Q: Which residue stands out at this site?

A: A loop arginine on the target, UPF0102 protein KC992_03225 from Candidatus Saccharibacteria bacterium. Both chains of the starting antibody Fv gather around it. No binder here has been made or assayed; structures and outcomes alike are computed.

Q: The target is: MSTTSAGREAESTVTRFLESNGHRIEAQNWRTRWCEIDIVSIKHKCVYFTEVKYRSSSDWGSGLEYITPNKLKQMKFAAEFWLAEHNWKGEAVLLGAEVDGDGVIALVEI

The starting Fv is: VH: QVQLVESGGGLVKPGGSLRLSCVSSGFTFSDYSMSWVRQAPGGGLEWVANINADGSRAYYVDSVKGRFTSSRDNTKNSLFLQLNSLRAEDTGIYYCTRDDFDDYNWGQGTLVTVSS VL: DVVLTQSPLSLPVILGQPASISCRSSQSINPKFEELGPNWFQQRPGQSPRRLIYKGSIRASGVPERFSGSGSGTDFTLEISRVEAEDVGIYYCMQMDPDTLTFGQGTKVEIK

A model of the two together, with the target as the first chain:
């Protein structure tokens, strides 16, 4: 299975998970030339910016270790662009999501 | 220390092609978007192209759209610019740059001359 | 599109005296994103550009204190408090946007 196909399935898995937990999906693959955000969603008055990683390994690992300090900086900057573009006044949170063949295995604030 | 080394410039006739390369070191290349900036002889700086960190999206100045293509190979820390259908106005020094809002770095440049 | 206009384009200077270069943007990029501009670059004769100032006012590592950046909105200034012989070259402002980069025309600084 190609990583591109697995990546699309992983994002769909996370969007369904977020929706089942009360999120409305605002955008997928929202991009700037410095960084993209995989999923943008809203629940109540909070917007969530989610980075999705597919893990096919039996090796454990979770959460933030796959998000480098530079990636996090770039995600924060891209999120700020989204907030300004939409004149957002509410809360904003960055999430990391890990997915395997069984579904979402972690969803953590980063 | 960030290093960017361009190559592939040369003399070419109008309508010709060149492939520019930039090899990087001193940073995690795959974390950064990259840009090409050119400078005409005796002239100013002009942004030409940008490519995001994973290479999935590129942006171009209007004057080169459809003629220039940027790509990257993150396993080789390498950035590329394919120059096609070259015109005299494309003559200049082409710089590889690390396109980061906290730390913007320049290579030494490679000269492209388009002349009949 | 954003246009950056530098003034003056040619700046003869006297050693030891202050110098000032203006950069005006045709429109502000969102004022909440001072991180995106302006940058100031110096290009000495025969060399590639090097960064002097970023985020409008922050000196890059290794840049002498005689260089400072200021301004807001659409008007920005690079100042050299006391010009030295090594300051000869061309100075560019640059503004970063989500889908492009914009440079000013350059200001050539020469010793009188």

How do they meet?

A: Numbering sequentially along each chain, that arginine is target R33, which pairs with heavy D99 and hydrogen-bonds to the light CDR3 backbone. Heavy F101 rests on target W34 and F77, while heavy D100 and D102 pair with target K73. Each mutant is built on, and compared with, the running best.

Q: Tell me whether light K32→R with light F33→L improves affinity.

A: K32 has no lasting contact, and F33 lies against target E80. Yes, predicted affinity improves, and this becomes the running best. R32 forms a salt bridge with target E80, touches L83 and A84, and hydrogen-bonds to the W88 backbone. L33 meets target E80, F81 and A84. Arginine's reach and leucine's compact shape may both suit this helix, though their effects are not separated.

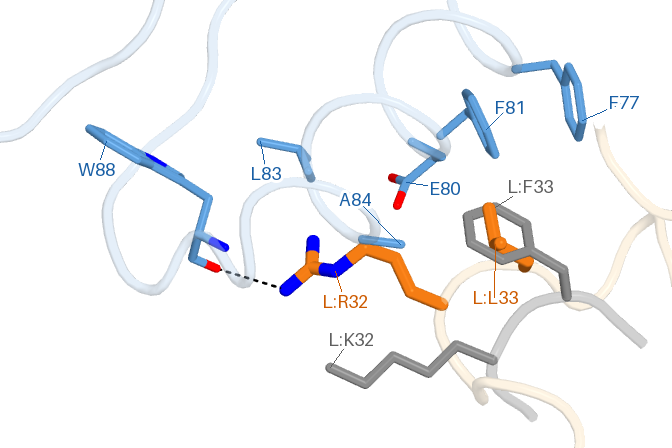
Light K32→R and F33→L near target E80, F81 and W88, with old side chains gray, new ones orange and target residues blue. Only one of the repeated predictions is pictured each time, with dashes for its possible hydrogen bonds; the discussion ignores those that don't recur across predictions.

Q: How would binding shift with heavy N52→R and light P98→V?

A: N52 leans on target R33; P98 touches target F81 and hydrogen-bonds to R33 through its backbone. Binding would likely weaken sharply. The mutant has no reliable placement, so contacts cannot explain the loss.

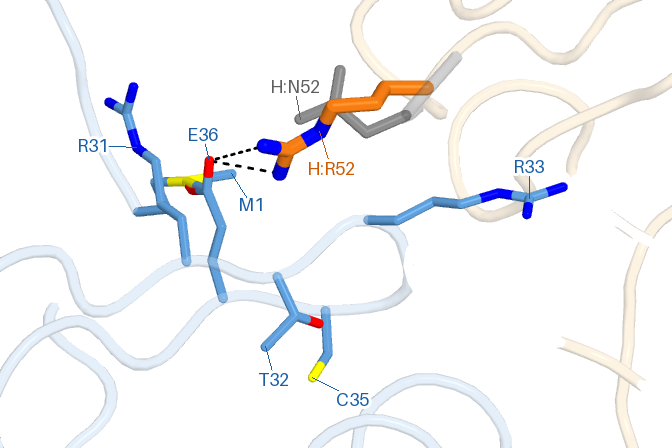
Heavy N52→R beside target R31, R33 and E36.

Q: True or false: heavy S35→Y with light L33→N would cost some binding.

A: S35 grazes target R33, and L33 covers target E80, F81 and A84. True, binding is predicted to fall. The arrangement is uncertain, but tyrosine may crowd R33, and polar asparagine may suit that largely nonpolar patch poorly.

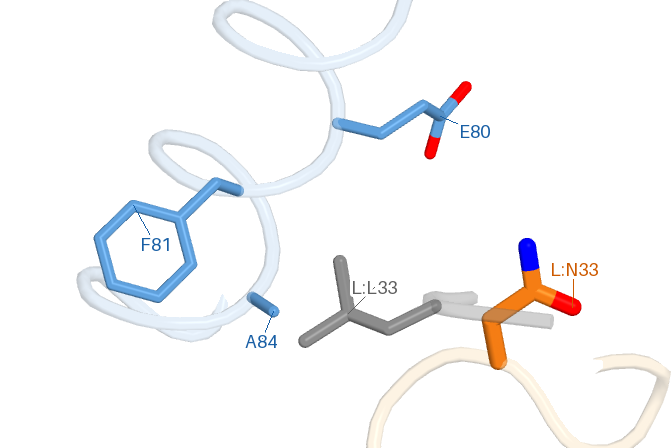
Light L33→N near target E80, F81 and A84, with the mutant laid onto the earlier design's pose.

Q: Is heavy S35→I with light L101→A an upgrade?

A: S35 only brushes target R33, while L101 packs against it. No, a large predicted downgrade, with no dependable structure. Adding bulk in one spot and removing it in another may distort the pocket around R33.

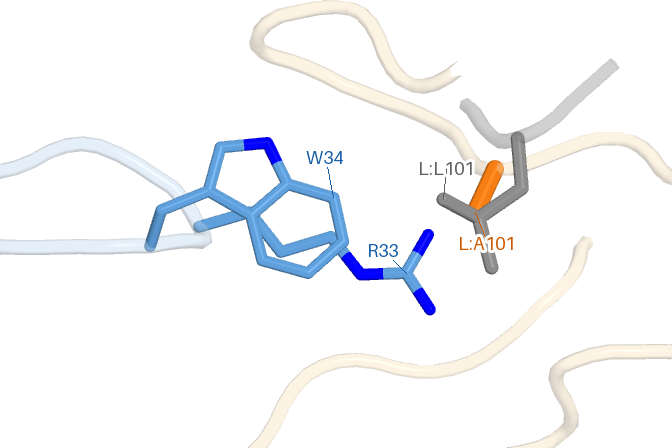
Light L101→A beside target R33 and W34.

Q: Sort heavy Y59→D with heavy D99→H: stronger, weaker or no change.

A: Y59 flanks target R33; D99 salt-bridges R33 and hydrogen-bonds to target W34. Much weaker, by prediction. No clear binding mode emerges. Histidine lacks D99's negative charge, and an acid at 59 presumably cannot substitute.

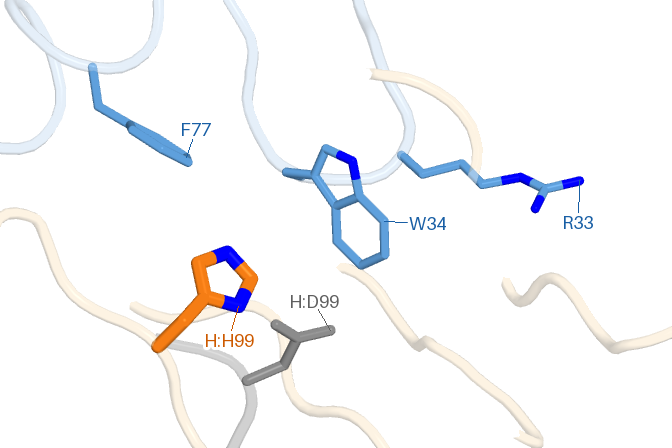
Heavy D99→H near target R33, W34 and F77.

Q: Up, down or flat for light R32→L with light T100→L?

A: R32 pairs with target E80 and reaches L83, A84 and W88; the T100 backbone bonds to target R33. Down, as modelled. The geometry is unresolved, but leucine cannot keep the E80 salt bridge, a plausible cost.

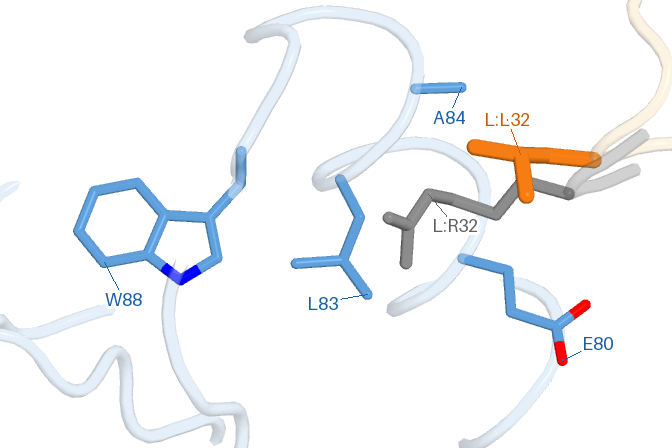
Light R32→L near target E80, L83, A84 and W88.

Q: Do light E35→Y and light L36→P improve affinity?

A: Both original residues touch target F77, and L36 also meets W34. No, predicted affinity drops steeply. With no trustworthy pose, one guess is that proline bends light CDR1 away from these rings.

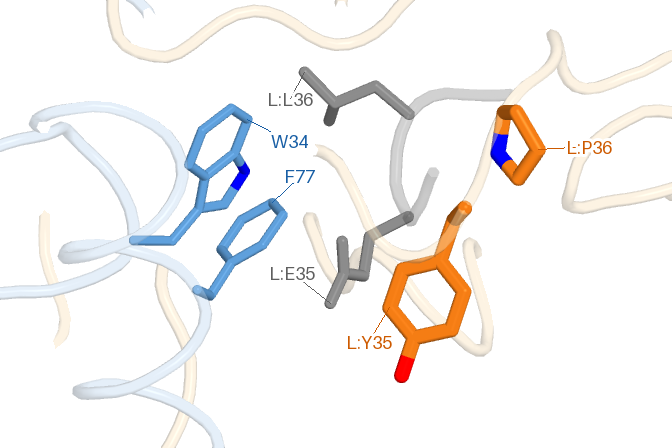
Light E35→Y and L36→P beside target W34 and F77.

Q: How would binding shift with heavy D102→W and light E35→M?

A: D102 salt-bridges target K73, and E35 lies against target F77. It would probably weaken. The complex is poorly defined, but tryptophan removes a countercharge for K73, which may matter.

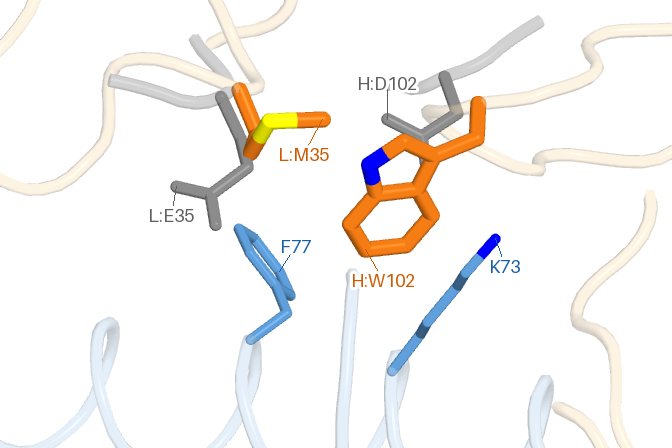
Heavy D102→W and light E35→M near target K73 and F77.

Q: True or false: heavy F101→R with heavy D102→H would cost binding.

A: F101 packs against target K73 and F77, and D102 pairs with K73. True, a large loss is predicted. No convincing fit appears. Giving up a ring and an acid while bringing positive charge near K73 is the likely problem.

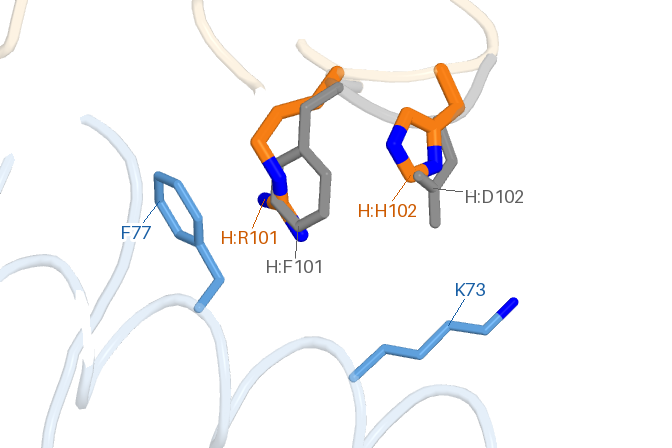
Heavy F101→R and D102→H beside target K73 and F77.

Q: Is heavy N52→R with heavy Y59→H an upgrade?

A: Both original side chains rest on target R33. Yes, a predicted upgrade, and the new running best. R52 salt-bridges target E36, touches C35 and hydrogen-bonds to the T32 backbone, despite lying near positive R31. H59 has no steady contact, and heavy D54 no longer sits close to like-charged E36. Better charge matching there probably helps, although R52 also appeared in a much weaker mutant, so its partner replacement seems to matter.

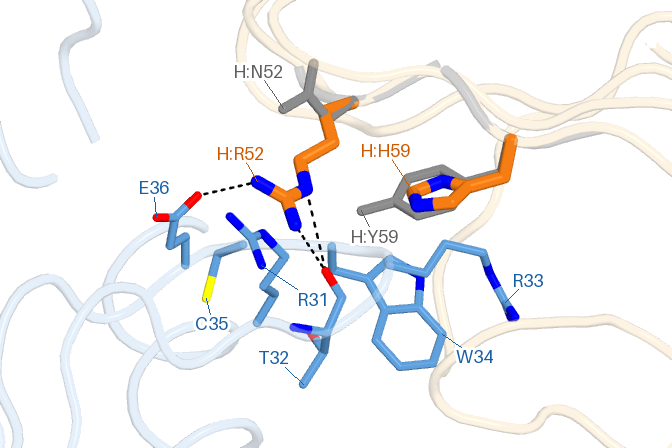
Heavy N52→R and Y59→H near target R31, R33 and E36, with the old binder laid onto the new pose.

Q: Sort heavy S33→P with light M96→N: stronger, weaker or no change.

A: S33 hydrogen-bonds to the target R33 backbone, and M96 touches target W34. Weaker, by prediction. P33 packs on W34, while N96 keeps its W34 contact and bonds to R33. Light R32 loses its bond to target W88. Proline cannot donate serine's hydrogen bond, which may outweigh the new one.

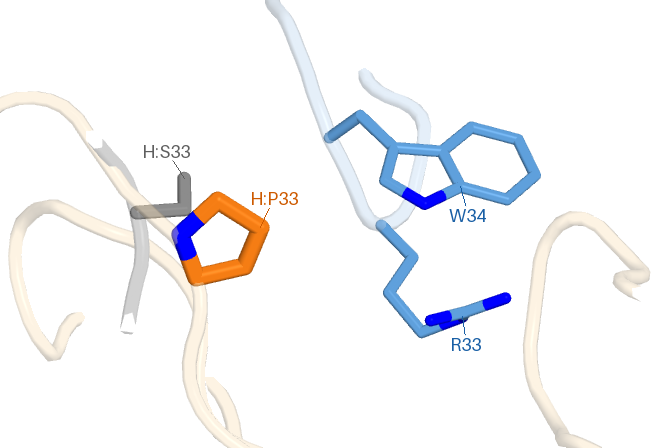
Heavy S33→P beside target R33 and W34.

Q: Up, down or flat for heavy S33→P with light P98→V?

A: S33 bonds to the target R33 backbone, as does the backbone of P98, which also touches target T32 and F81. Far down, as modelled. P33 lies against R33 and W34; V98 keeps F81 and a bond to R33 but loses T32. Heavy R52 loses its E36 salt bridge, and heavy N50 leaves R33. Both mutants with heavy P33 decline, suggesting that proline unsettles this side of the interface.

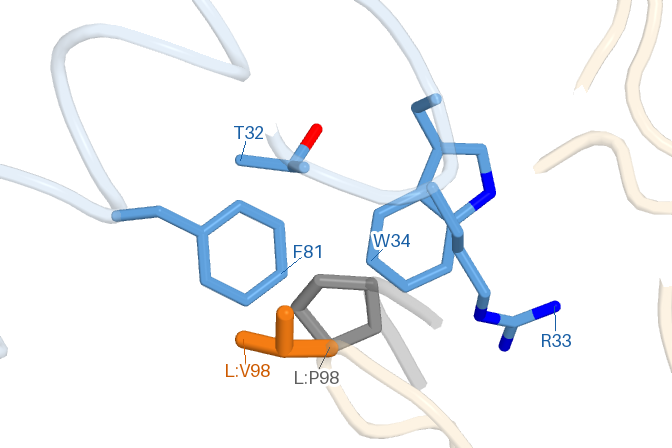
Light P98→V near target T32, R33, W34 and F81.

Q: Do heavy R57→A and light L101→F improve affinity?

A: R57 packs against target R31 despite their like charges, and L101 against target R33. No, predicted affinity drops greatly, leaving the pose in doubt. Any relief from repulsion may be outweighed by lost packing or a ring crowding R33.

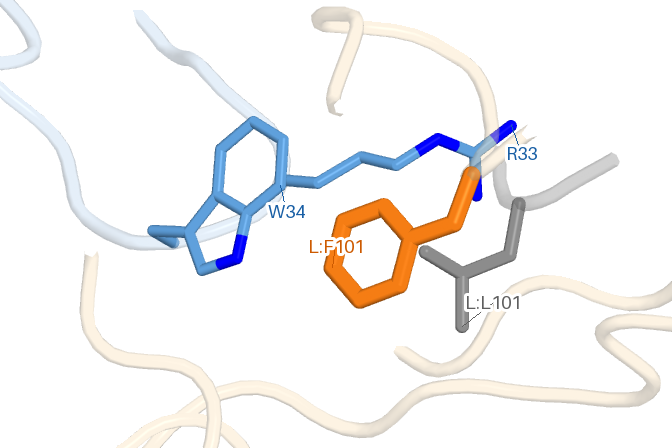
Light L101→F beside target R33 and W34.

Q: How would binding shift with heavy R52→K and light D97→N?

A: R52 engages target T32, C35 and E36, and the D97 backbone bonds to target R33. It would likely weaken greatly. No credible complex is available to explain why. Lysine keeps the charge but lacks arginine's broad hydrogen-bonding head, and asparagine removes a negative charge near R33.

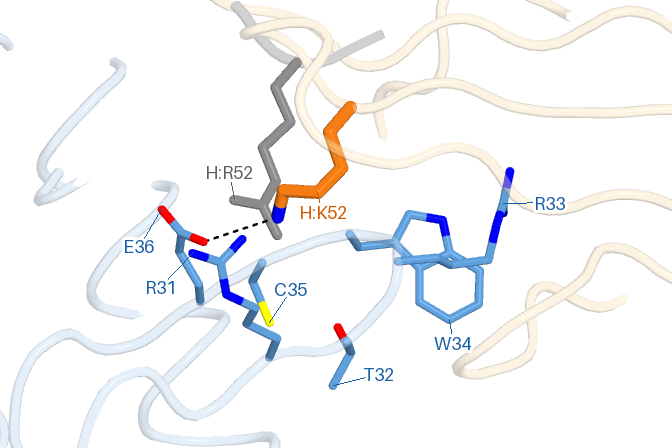
Heavy R52→K near target T32, C35 and E36.

Q: True or false: light M96→N with light P98→V would cost binding.

A: M96 touches target W34; P98 touches target T32 and F81 and pairs backbone to backbone with R33. False; it is predicted to gain binding and becomes the running best. These contacts persist, N96 adds a hydrogen bond to R33, and V98 and light L33 both reach target F77. Heavy R52 loses its T32 bond, and light R32 loses A84 and W88. Fuller enclosure of R33 and F77 probably compensates. Each replacement fared worse alongside heavy P33, so context appears to count.

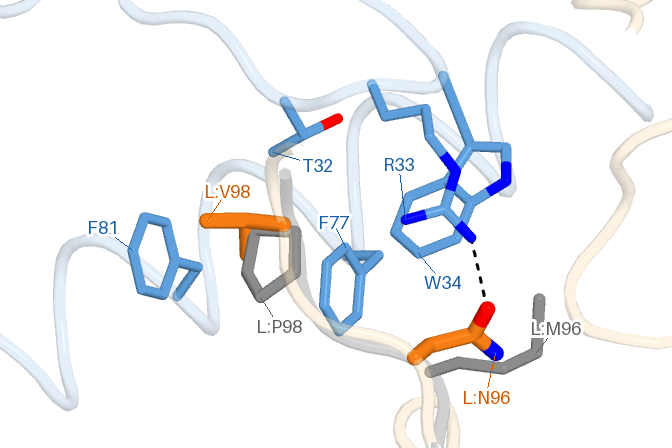
Light M96→N and P98→V near target R33, W34, F77 and F81.

Q: Which design comes out on top?

A: That last one, carrying heavy N52→R and Y59→H with light K32→R, F33→L, M96→N and P98→V. It is predicted to bind far better than the start, with moderate confidence in the interface.

Its sequence is: VH: QVQLVESGGGLVKPGGSLRLSCVSSGFTFSDYSMSWVRQAPGGGLEWVANIRADGSRAHYVDSVKGRFTSSRDNTKNSLFLQLNSLRAEDTGIYYCTRDDFDDYNWGQGTLVTVSS VL: DVVLTQSPLSLPVILGQPASISCRSSQSINPRLEELGPNWFQQRPGQSPRRLIYKGSIRASGVPERFSGSGSGTDFTLEISRVEAEDVGIYYCMQNDVDTLTFGQGTKVEIK

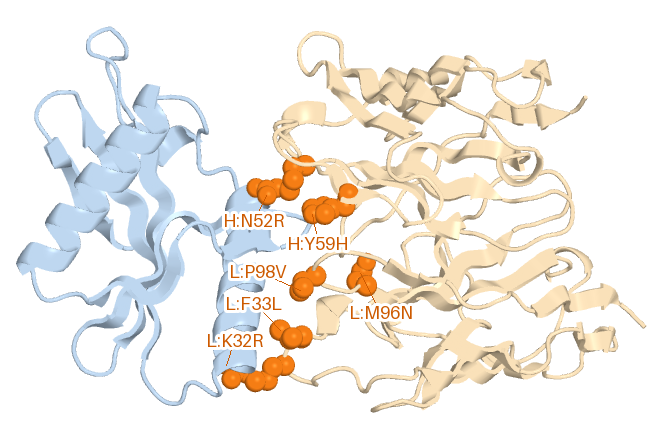
The whole final complex, target pale blue and binder pale orange, with side chains that differ from the start as orange spheres.

Q: What does this target want from a binder?

A: The predictions favor enclosing target R33 with an acid at heavy 99, serine at heavy 33, asparagine at light 96, leucine at light 101 and the light CDR3 backbone. They favor nonpolar cover for target W34, F77 and F81 from heavy F101 and light L33, L36 and V98. Around that core, they favor opposite charges: heavy R52 for target E36, light R32 for E80, and heavy D100 and D102 for K73.

They disfavor proline at heavy 33 or light 36, bulk at heavy 35, resizing light 101 and removing those charge partners. Every replacement came in a pair, so these individual preferences remain inferences.